Stepwise mutation of a nanobody against a cystatin-B-like protein

The target is a cystatin-B-like protein from Myliobatiformes, possibly one domain of the full sequence, and the binder is a nanobody; each chain is numbered sequentially.

Target sequence: MTNQGTAGGMANTTEANAKIQAIADVVKTAVQEKLGRELEVYQVNSYRSQMVAGTVYFIKILTGPGDECIHIRVMASLPHTGGGIFLHGIEDHKKLCDPITYF

Starting nanobody, the first template: EVQLVESGGGTVQPGGSLRLSCEVSGTSVDNSGVGWDRQAPGKQRELVATIIFGIVIYYADSVKGRFAISRDKDKNTVYLEMNNLKPEDTAVYYCDVDYHSPDTGQPVESWGQGTQVTVSS

Co-folded model of the target and the binder:
Amino acid sequence: MTNQGTAGGMANTTEANAKIQAIADVVKTAVQEKLGRELEVYQVNSYRSQMVAGTVYFIKILTGPGDECIHIRVMASLPHTGGGIFLHGIEDHKKLCDPITYF
Amino acid sequence: EVQLVESGGGTVQPGGSLRLSCEVSGTSVDNSGVGWDRQAPGKQRELVATIIFGIVIYYADSVKGRFAISRDKDKNTVYLEMNNLKPEDTAVYYCDVDYHSPDTGQPVESWGQGTQVTVSS
Repeated sequence: MTNQGTAGGMANTTEANAKIQAIADVVKTAVQEKLGRELEVYQVNSYRSQMVAGTVYFIKILTGPGDECIHIRVMASLPHTGGGIFLHGIEDHKKLCDPITYF
Repeated sequence: EVQLVESGGGTVQPGGSLRLSCEVSGTSVDNSGVGWDRQAPGKQRELVATIIFGIVIYYADSVKGRFAISRDKDKNTVYLEMNNLKPEDTAVYYCDVDYHSPDTGQPVESWGQGTQVTVSS
């Protein structure tokens, strides 16, 4: 049994789109503060999502030349649960080939 | 099945205003990411505005201060209020919705047929 899958788990890895880039951009300042550095490259590559009371996005972001990445976890809460889009976690020092996993 | 019907397009003079509507069926706009895109002839489609779970998260620089996206959950409808329209706003405007399929749990994107906006004197 896993917490992945439909109703409560993570969806499959999905290609970036402009809306996911916009979500990542909302939290970019928080990401840079947590990492302690500015990110001149900050391009969403792919993501996975998980339905909760809202949606949790696990986003793979290209941050450097070649295959340097981070993974971020972003929570977009439904309005009746307080609402908002917040950074919930970061995995630094990832590679493009690293799969997006739960963290 | 998710369906989107855009309306409210038309022809206006520069400086005019229009309100586009996108009626959504088959999913709730409260549980979805909804946006407006536009495509002018010979141009690439561009994202204009996005609202997710009642939060406006994006406007294209070219429309900031002039366009406003909103939603009405009771009517399951998303709006784009367009003010101070310019000839360069001429395009087909498409409503789009991102949701999770109830059958597979995977993210899915659906698009409307589009509504023409023409700004000319």

No binding was measured for anything described here: the structures and the effects of every mutation are computed predictions.

1. The first step combines Ile57→Lys with Gln106→Glu. Ile57, in CDR2, lies against the target's Ala22, Ile23 and Val26. Gln106, in CDR3, contacts Ala11 and Asn12 and hydrogen-bonds to the Asn12 backbone. Predicted binding is weaker, so the template stays unchanged. Glu106 keeps its predecessor's contacts and adds a hydrogen bond to Asn12, whereas Lys57 has no steady contact with the target. The likely cost is the nonpolar contact given up when a charged chain replaces isoleucine.

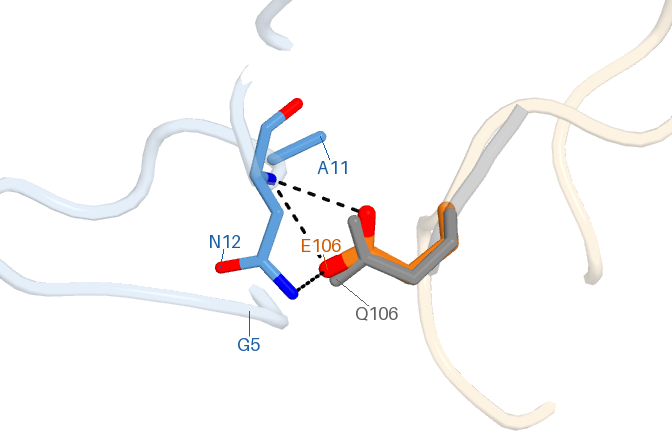
The binder's Gln106→Glu mutation beside the target's Ala11 and Asn12, with the old side chain in gray, the new one in orange and the target's residues in blue. Only one of the repeated predictions is pictured each time, with dashes for its possible hydrogen bonds; only those that persist from model to model count as bonds in the text.

2. Phe53→Trp / Ile57→Thr changes two CDR2 positions. Phe53 sits against the target's Gly54, Thr55, Ala76 and Leu78; Ile57 has the nonpolar contacts described above. The pair comes out behind the template in the prediction and is not kept. Trp53 loses Leu78 but gains Tyr57, including a hydrogen bond, while Thr57 makes no steady contact. The small, polar threonine probably cannot replace isoleucine's nonpolar contact, though the two effects are not separated.

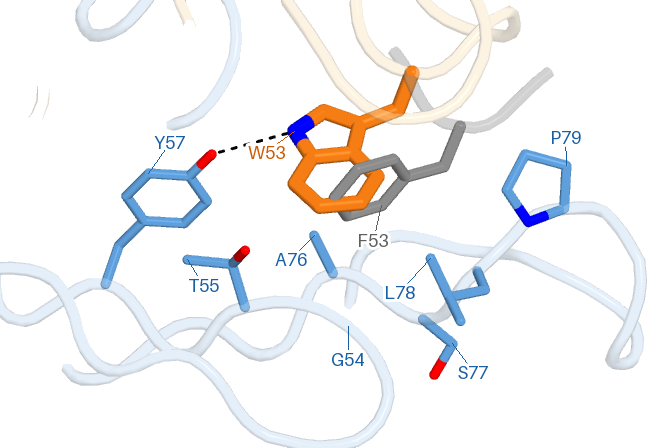
The binder's Phe53→Trp mutation near the target's Thr55, Tyr57, Ala76 and Leu78.

3. Here Phe53→Gly is joined to Gln106→Glu. The template's Phe53 covers Gly54, Thr55, Ala76 and Leu78 of the target, and Gln106 holds Ala11 and Asn12. The prediction is a loss, and the template stands. Glu106 again adds its hydrogen bond to Asn12, but Gly53 only grazes Ser77 and Gly83. Removing the aromatic side chain most likely leaves that largely nonpolar patch poorly covered.

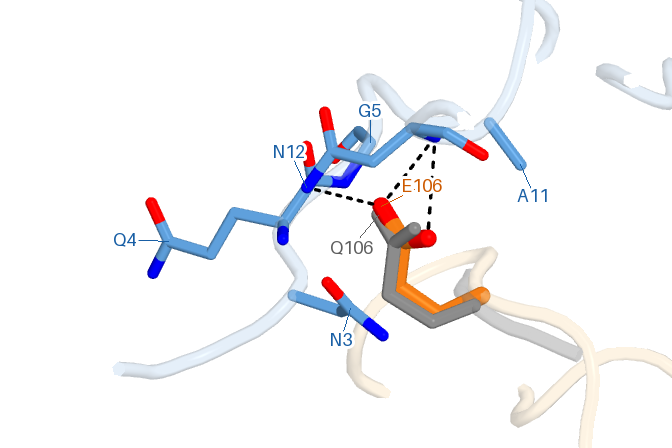
The binder's Gln106→Glu mutation beside the target's Gln4, Ala11 and Asn12.

4. Thr50→Val / Asp98→Pro alters one residue in CDR2 and one in CDR3. Both old side chains touch the target's Lys19, and Asp98 also forms a salt bridge with it. Together the mutations are predicted to weaken binding, and neither is carried forward. Val50 keeps its contact, while Pro98 is left with a marginal one. Elsewhere, the binder's Ser32 gains contacts with Thr55 and Tyr57, and Pro107 loses Thr14. A plausible reason is that proline offers Lys19 neither charge nor a polar side chain.

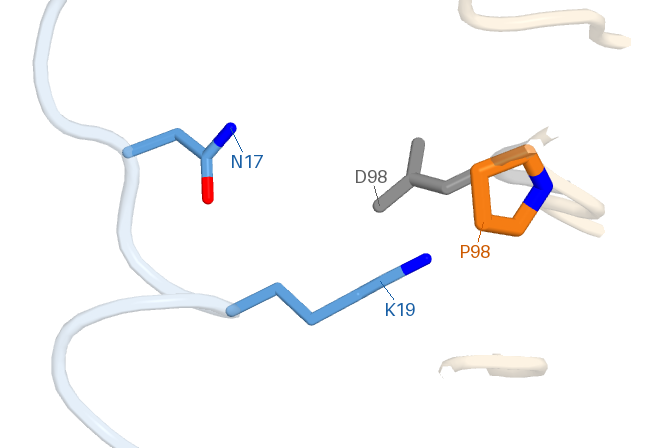
The binder's Asp98→Pro mutation near the target's Asn17 and Lys19.

5. This step pairs Gly33→Ile, in CDR1, with Gln106→Glu. Gly33 makes only slight contact with the target's Lys19; Gln106 is bound to Ala11 and Asn12 as before. Predicted binding is stronger, and the double mutant becomes the template. Ile33 now rests firmly against Lys19, and Glu106 has its extra hydrogen bond to Asn12. The binder's Ile52 also reaches Ile85, and Asp98 hydrogen-bonds to Asn17. Isoleucine's added bulk may help fill the space around Lys19, but the gain belongs to the pair.

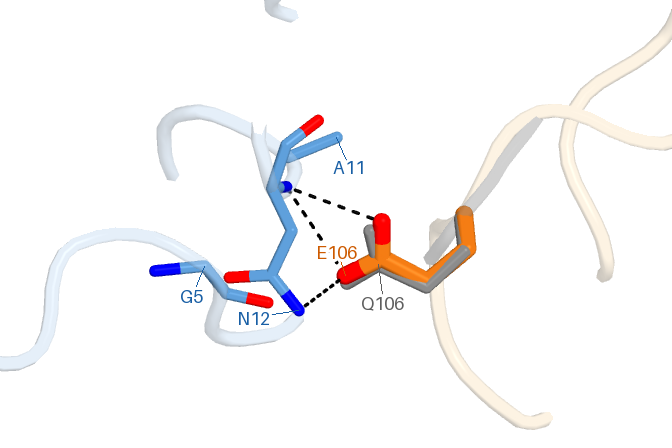
The binder's Gln106→Glu mutation beside the target's Gly5, Ala11 and Asn12.

6. Four mutations arrive together: Ser32→Asn / Ile52→Leu / Ile55→Val / Asp98→Asn. In the template Ser32 has no steady contact, Ile52 meets the target's Ile23 and Ile85, and Ile55 meets Gly84. Asp98 hydrogen-bonds to Asn17 and forms a salt bridge with Lys19. The set comes out ahead in the prediction and is adopted. Leu52 adds Ala22, Asn32 still touches nothing steadily, and Val55 and Asn98 make only light contact. Meanwhile the binder's Asp37 forms a salt bridge with Lys19, and Tyr58 hydrogen-bonds to Asp25. Asp37 may compensate for the charge lost at position 98; no single mutation can be credited.

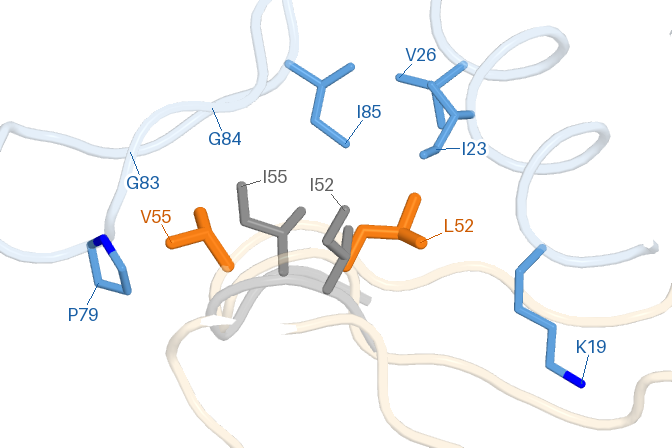
The binder's Ile52→Leu and Ile55→Val mutations near the target's Ile23, Pro79, Gly84 and Ile85.

7. Tyr58→His / Asn98→Leu follows. Tyr58, in CDR2, contacts the target's Ala22 and Asp25 and hydrogen-bonds to the latter; Asn98, in CDR3, lies loosely near Asn17 and Lys19. The prediction is weaker binding, and the template is retained. His58 keeps Ala22 but loses Asp25 entirely, while Leu98 gains firm contact with Lys19 and Ile20. The lost polar link to Asp25 is a reasonable explanation, though Leu98 may contribute.

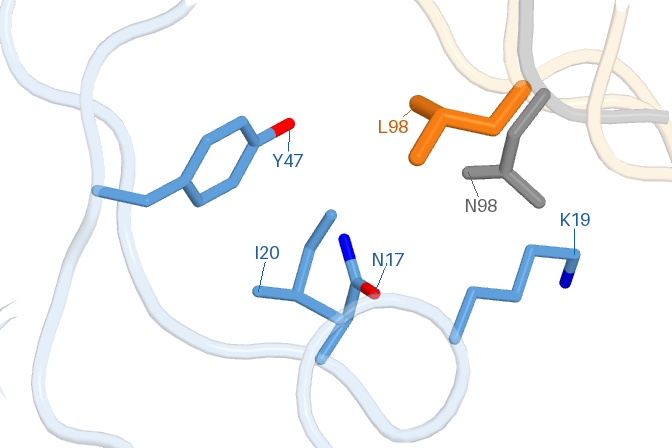
The binder's Asn98→Leu mutation near the target's Asn17, Lys19 and Ile20.

8. In Tyr58→Met / Pro107→Ile, Tyr58 again starts with Ala22 and Asp25 of the target, and Pro107, in CDR3, with Thr14 and Tyr47. A large predicted loss follows, and both mutations are dropped. Met58 touches only Ala22. Ile107 shifts to Ser49 and Tyr57, the binder's His100 exchanges its hydrogen bond to Ser49 for one to Thr55, and Glu106 loses its bond to the Asn12 backbone. Methionine cannot hydrogen-bond to Asp25 as tyrosine does, which may explain part of the loss.

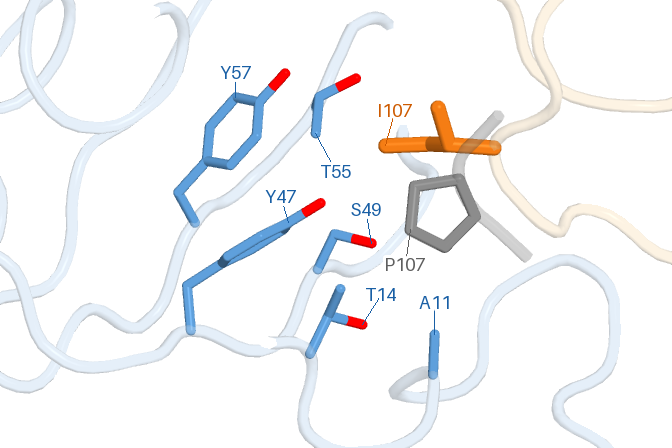
The binder's Pro107→Ile mutation among the target's Thr14, Tyr47, Ser49 and Tyr57.

9. Ile57→Lys returns, now with Asp96→Ser in CDR3. In this template Ile57 no longer has a steady contact with the target, and Asp96 forms a salt bridge with Lys19. The pair is predicted to strengthen binding and becomes the template. Lys57 also touches nothing steadily, Ser96 hydrogen-bonds to Lys19, and the binder's Val56 gains Gly84. With no contact left to lose at position 57, a charged side chain there probably costs little; the contacts do not otherwise explain the gain.

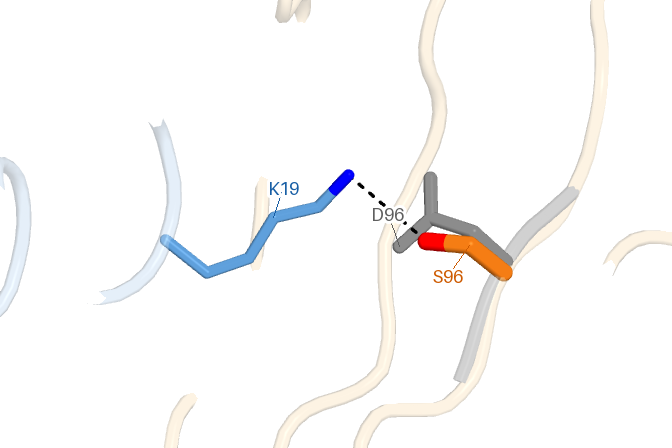
The binder's Asp96→Ser mutation beside the target's Lys19.

10. Phe53→Tyr / Ser96→Asp is next. Phe53 lies on the target's Thr55, Tyr57 and Ala76, and Ser96 hydrogen-bonds to Lys19. Predicted binding is about the same, and the template is kept. Tyr53 preserves all three contacts and adds hydrogen bonds to Thr55 and Tyr57, while Asp96 restores the salt bridge. Tyrosine probably suits this site because it keeps an aromatic ring of the same size, but any separate effects could be cancelling out.

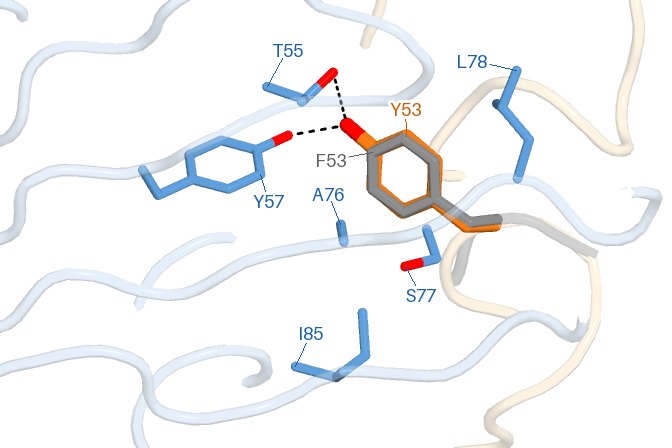
The binder's Phe53→Tyr mutation near the target's Thr55, Tyr57 and Ala76.

11. Asn31→Asp, in CDR1, is combined with Gly105→Leu, in CDR3. Asn31 rests on the target's Leu78, and Gly105 only brushes Ala11. The prediction shows essentially no change, so the template remains. Asp31 keeps Leu78, and Leu105 makes slight contact with Ala11 and Met51. Such small differences in contact fit the level result.

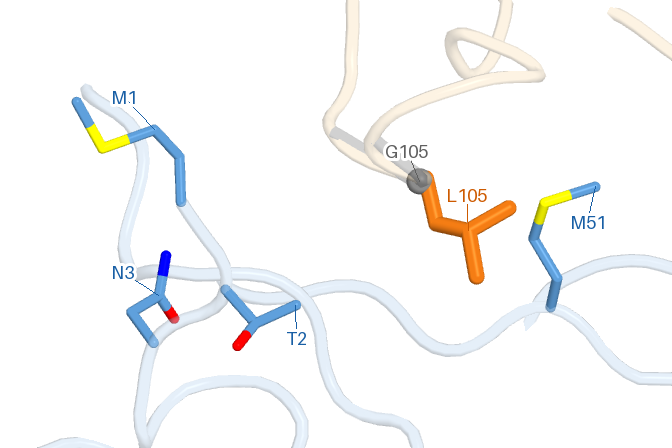
The binder's Gly105→Leu mutation near the target's Asn3 and Met51.

12. Phe53→Trp / Tyr58→Phe / Asp103→Gly / Glu106→Gln spans CDR2 and CDR3. Phe53 contacts the target's Thr55, Tyr57 and Ala76; Tyr58 holds Ala22 and Asp25; Glu106 holds Ala11 and Asn12; Asp103 has no steady contact. Predicted binding is far weaker, and the template survives. Trp53 touches Ala76 and Pro79 only, Phe58 loses Asp25, Gly103 contacts nothing steadily, and Gln106 loses one hydrogen bond to Asn12. Fewer polar links may matter, but four simultaneous changes hide the main cause.

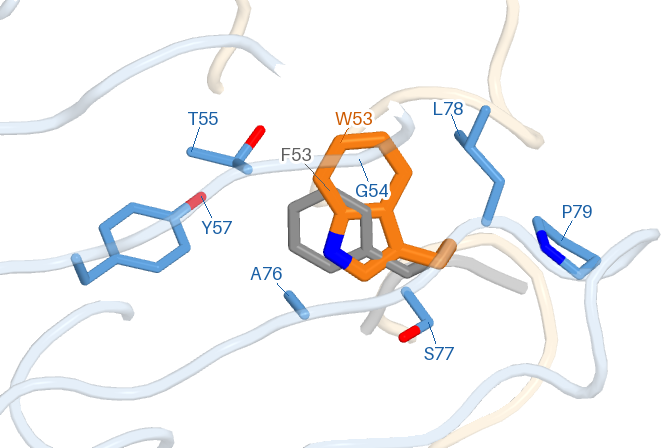
The binder's Phe53→Trp mutation near the target's Thr55, Tyr57, Ala76 and Pro79.

13. Two tryptophans enter with Tyr58→Trp / Glu106→Trp. The old residues are Tyr58, on the target's Ala22 and Asp25, and Glu106, which hydrogen-bonds to both the backbone and side chain of Asn12. This step falls behind in the prediction and is set aside. Trp58 retains only Ala22, and Trp106 has just a faint contact with Asn12. Replacing glutamate with a bulky, mostly nonpolar ring plausibly sacrifices the polar contacts there.

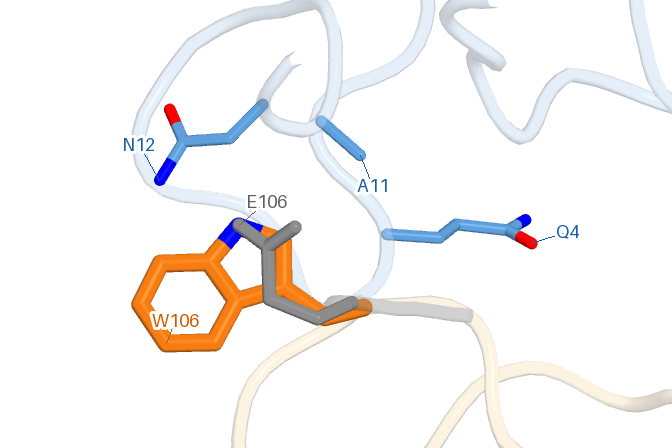
The binder's Glu106→Trp mutation beside the target's Gln4, Ala11 and Asn12.

14. Leu52→Tyr / Tyr58→Phe alters CDR2 alone. Leu52 lies on the target's Ile23 and Ile85, and Tyr58 contacts Ala22 and Asp25. The predicted loss is large, leaving the template in place. Tyr52 actually gains Lys19, including a hydrogen bond to its backbone, but Phe58 gives up Asp25, and the binder's Val56 and Pro107 lose Val26 and Tyr47. Phenylalanine lacks the hydroxyl needed for tyrosine's hydrogen bond, a likely part of the cost.

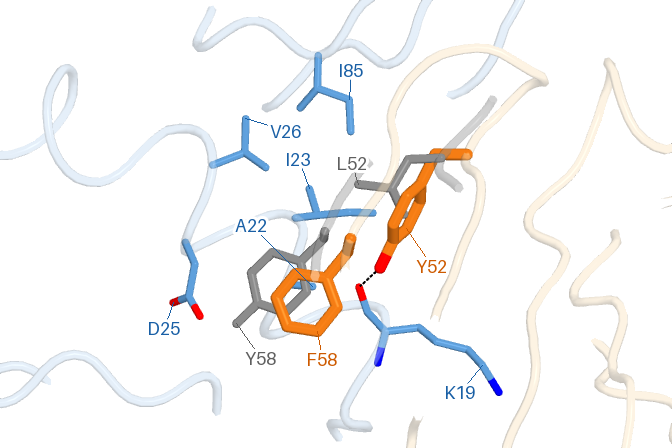
The binder's Leu52→Tyr and Tyr58→Phe mutations near the target's Lys19, Ala22, Ile23, Asp25 and Ile85.

15. Ile33→Trp / Asn98→Thr concerns two residues that both contact the target's Lys19. Predicted binding drops far below the template, which is retained. Trp33 gathers new contacts with Ile20, Ile23 and Tyr57, including a hydrogen bond to Tyr57, while Thr98 has only a weak hold on Lys19. The unchanged Tyr58 loses Asp25, and Pro107 loses Tyr47. The much larger ring may disturb its surroundings, so its added contacts need not bring a net gain.

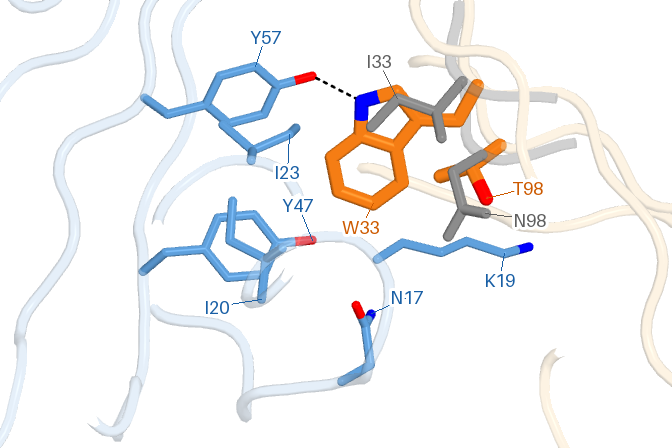
The binder's Ile33→Trp and Asn98→Thr mutations near the target's Asn17, Lys19, Ile20, Ile23 and Tyr57.

16. Leu52→Phe is paired with His100→Gln in CDR3. Leu52 meets the target's Ile23 and Ile85; His100 hydrogen-bonds to Ser49 and contacts Met51. The pair is predicted to weaken binding, and the template holds. Phe52 adds Ala22, and Gln100 reproduces the histidine's contacts. Only the binder's Val56 loses a partner, Val26. The contacts do little to explain this result.

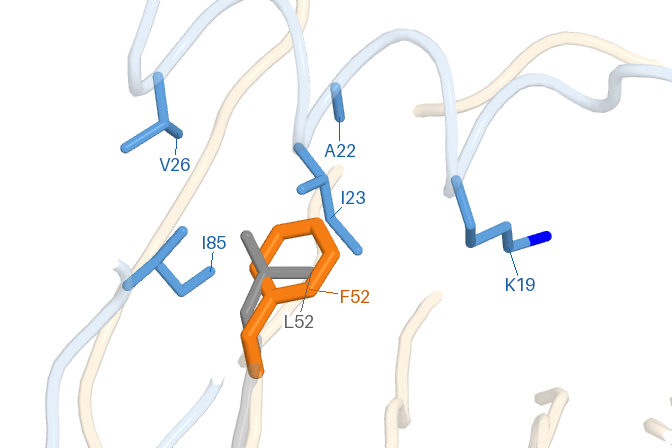
The binder's Leu52→Phe mutation near the target's Ala22, Ile23, Val26 and Ile85.

17. Asn31→Glu / Ile33→Gly / Asn98→Asp / Glu106→Gln touches CDR1 and CDR3. Asn31 contacts the target's Leu78, Ile33 and Asn98 contact Lys19, and Glu106 holds Ala11 and Asn12. The prediction is a large loss, and none of the four is kept. Glu31 keeps Leu78, and Asp98 regains its salt bridge with Lys19. However, Gly33 makes only marginal contact, Gln106 loses a hydrogen bond to Asn12, and the binder's Asp37 loses its own salt bridge with Lys19. The restored charge at 98 does not appear to offset the rest, perhaps partly because glycine lacks isoleucine's bulk.

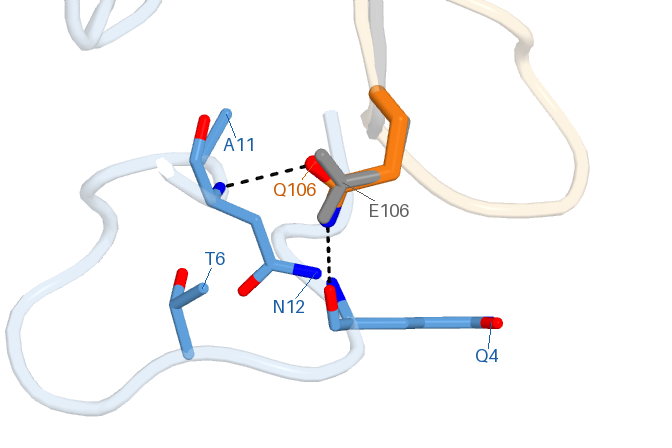
The binder's Glu106→Gln mutation beside the target's Gln4, Ala11 and Asn12.

The best predicted design is therefore the template set at step 9. It carries Ser32→Asn, Gly33→Ile, Ile52→Leu, Ile55→Val, Ile57→Lys, Asp96→Ser, Asp98→Asn and Gln106→Glu, and its predicted binding is far stronger than that of the starting nanobody.

Final nanobody: EVQLVESGGGTVQPGGSLRLSCEVSGTSVDNNIVGWDRQAPGKQRELVATILFGVVKYYADSVKGRFAISRDKDKNTVYLEMNNLKPEDTAVYYCSVNYHSPDTGEPVESWGQGTQVTVSS

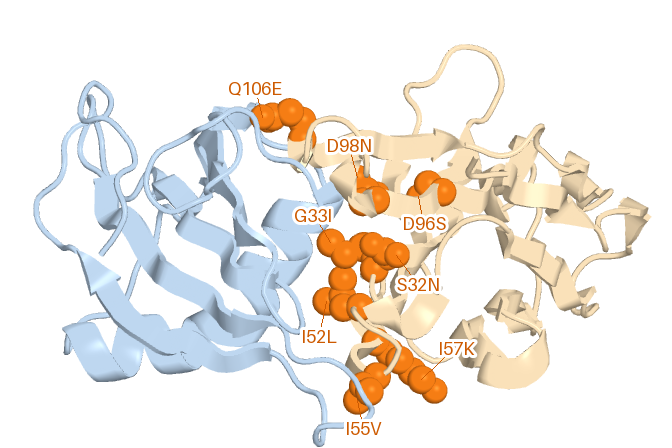
The whole final complex, with the target in pale blue, the binder in pale orange and the side chains that differ from the start as orange spheres.

The predictions favor a binder that surrounds the target's Lys19 while covering the nonpolar surfaces beside it. Position 33 favors isoleucine over glycine or tryptophan, and position 52 favors leucine over tyrosine or phenylalanine, although partner mutations blur each comparison. Position 53 favors a single aromatic ring: phenylalanine and tyrosine look comparable, while the steps with glycine or tryptophan fall behind. Tyr58 is best left alone, since every step replacing it loses contact with Asp25 and is predicted to weaken binding. Glu106 suits Asn12, and the steps that replace it with glutamine or tryptophan do worse in the prediction; its own benefit was never isolated. Pro107 also appears worth keeping, on the evidence of one paired mutation. Around Lys19, some acidic side chains seem useful, but more are not clearly favored: serine at 96 and asparagine at 98 both belong to the best predicted design. Lysine at 57 looks acceptable only in the later template, where isoleucine has no steady contact to lose. The main things to avoid are breaking the polar contacts with Asp25 and Asn12, stripping the aromatic ring from position 53, and assuming that a larger side chain with more contacts must raise predicted affinity.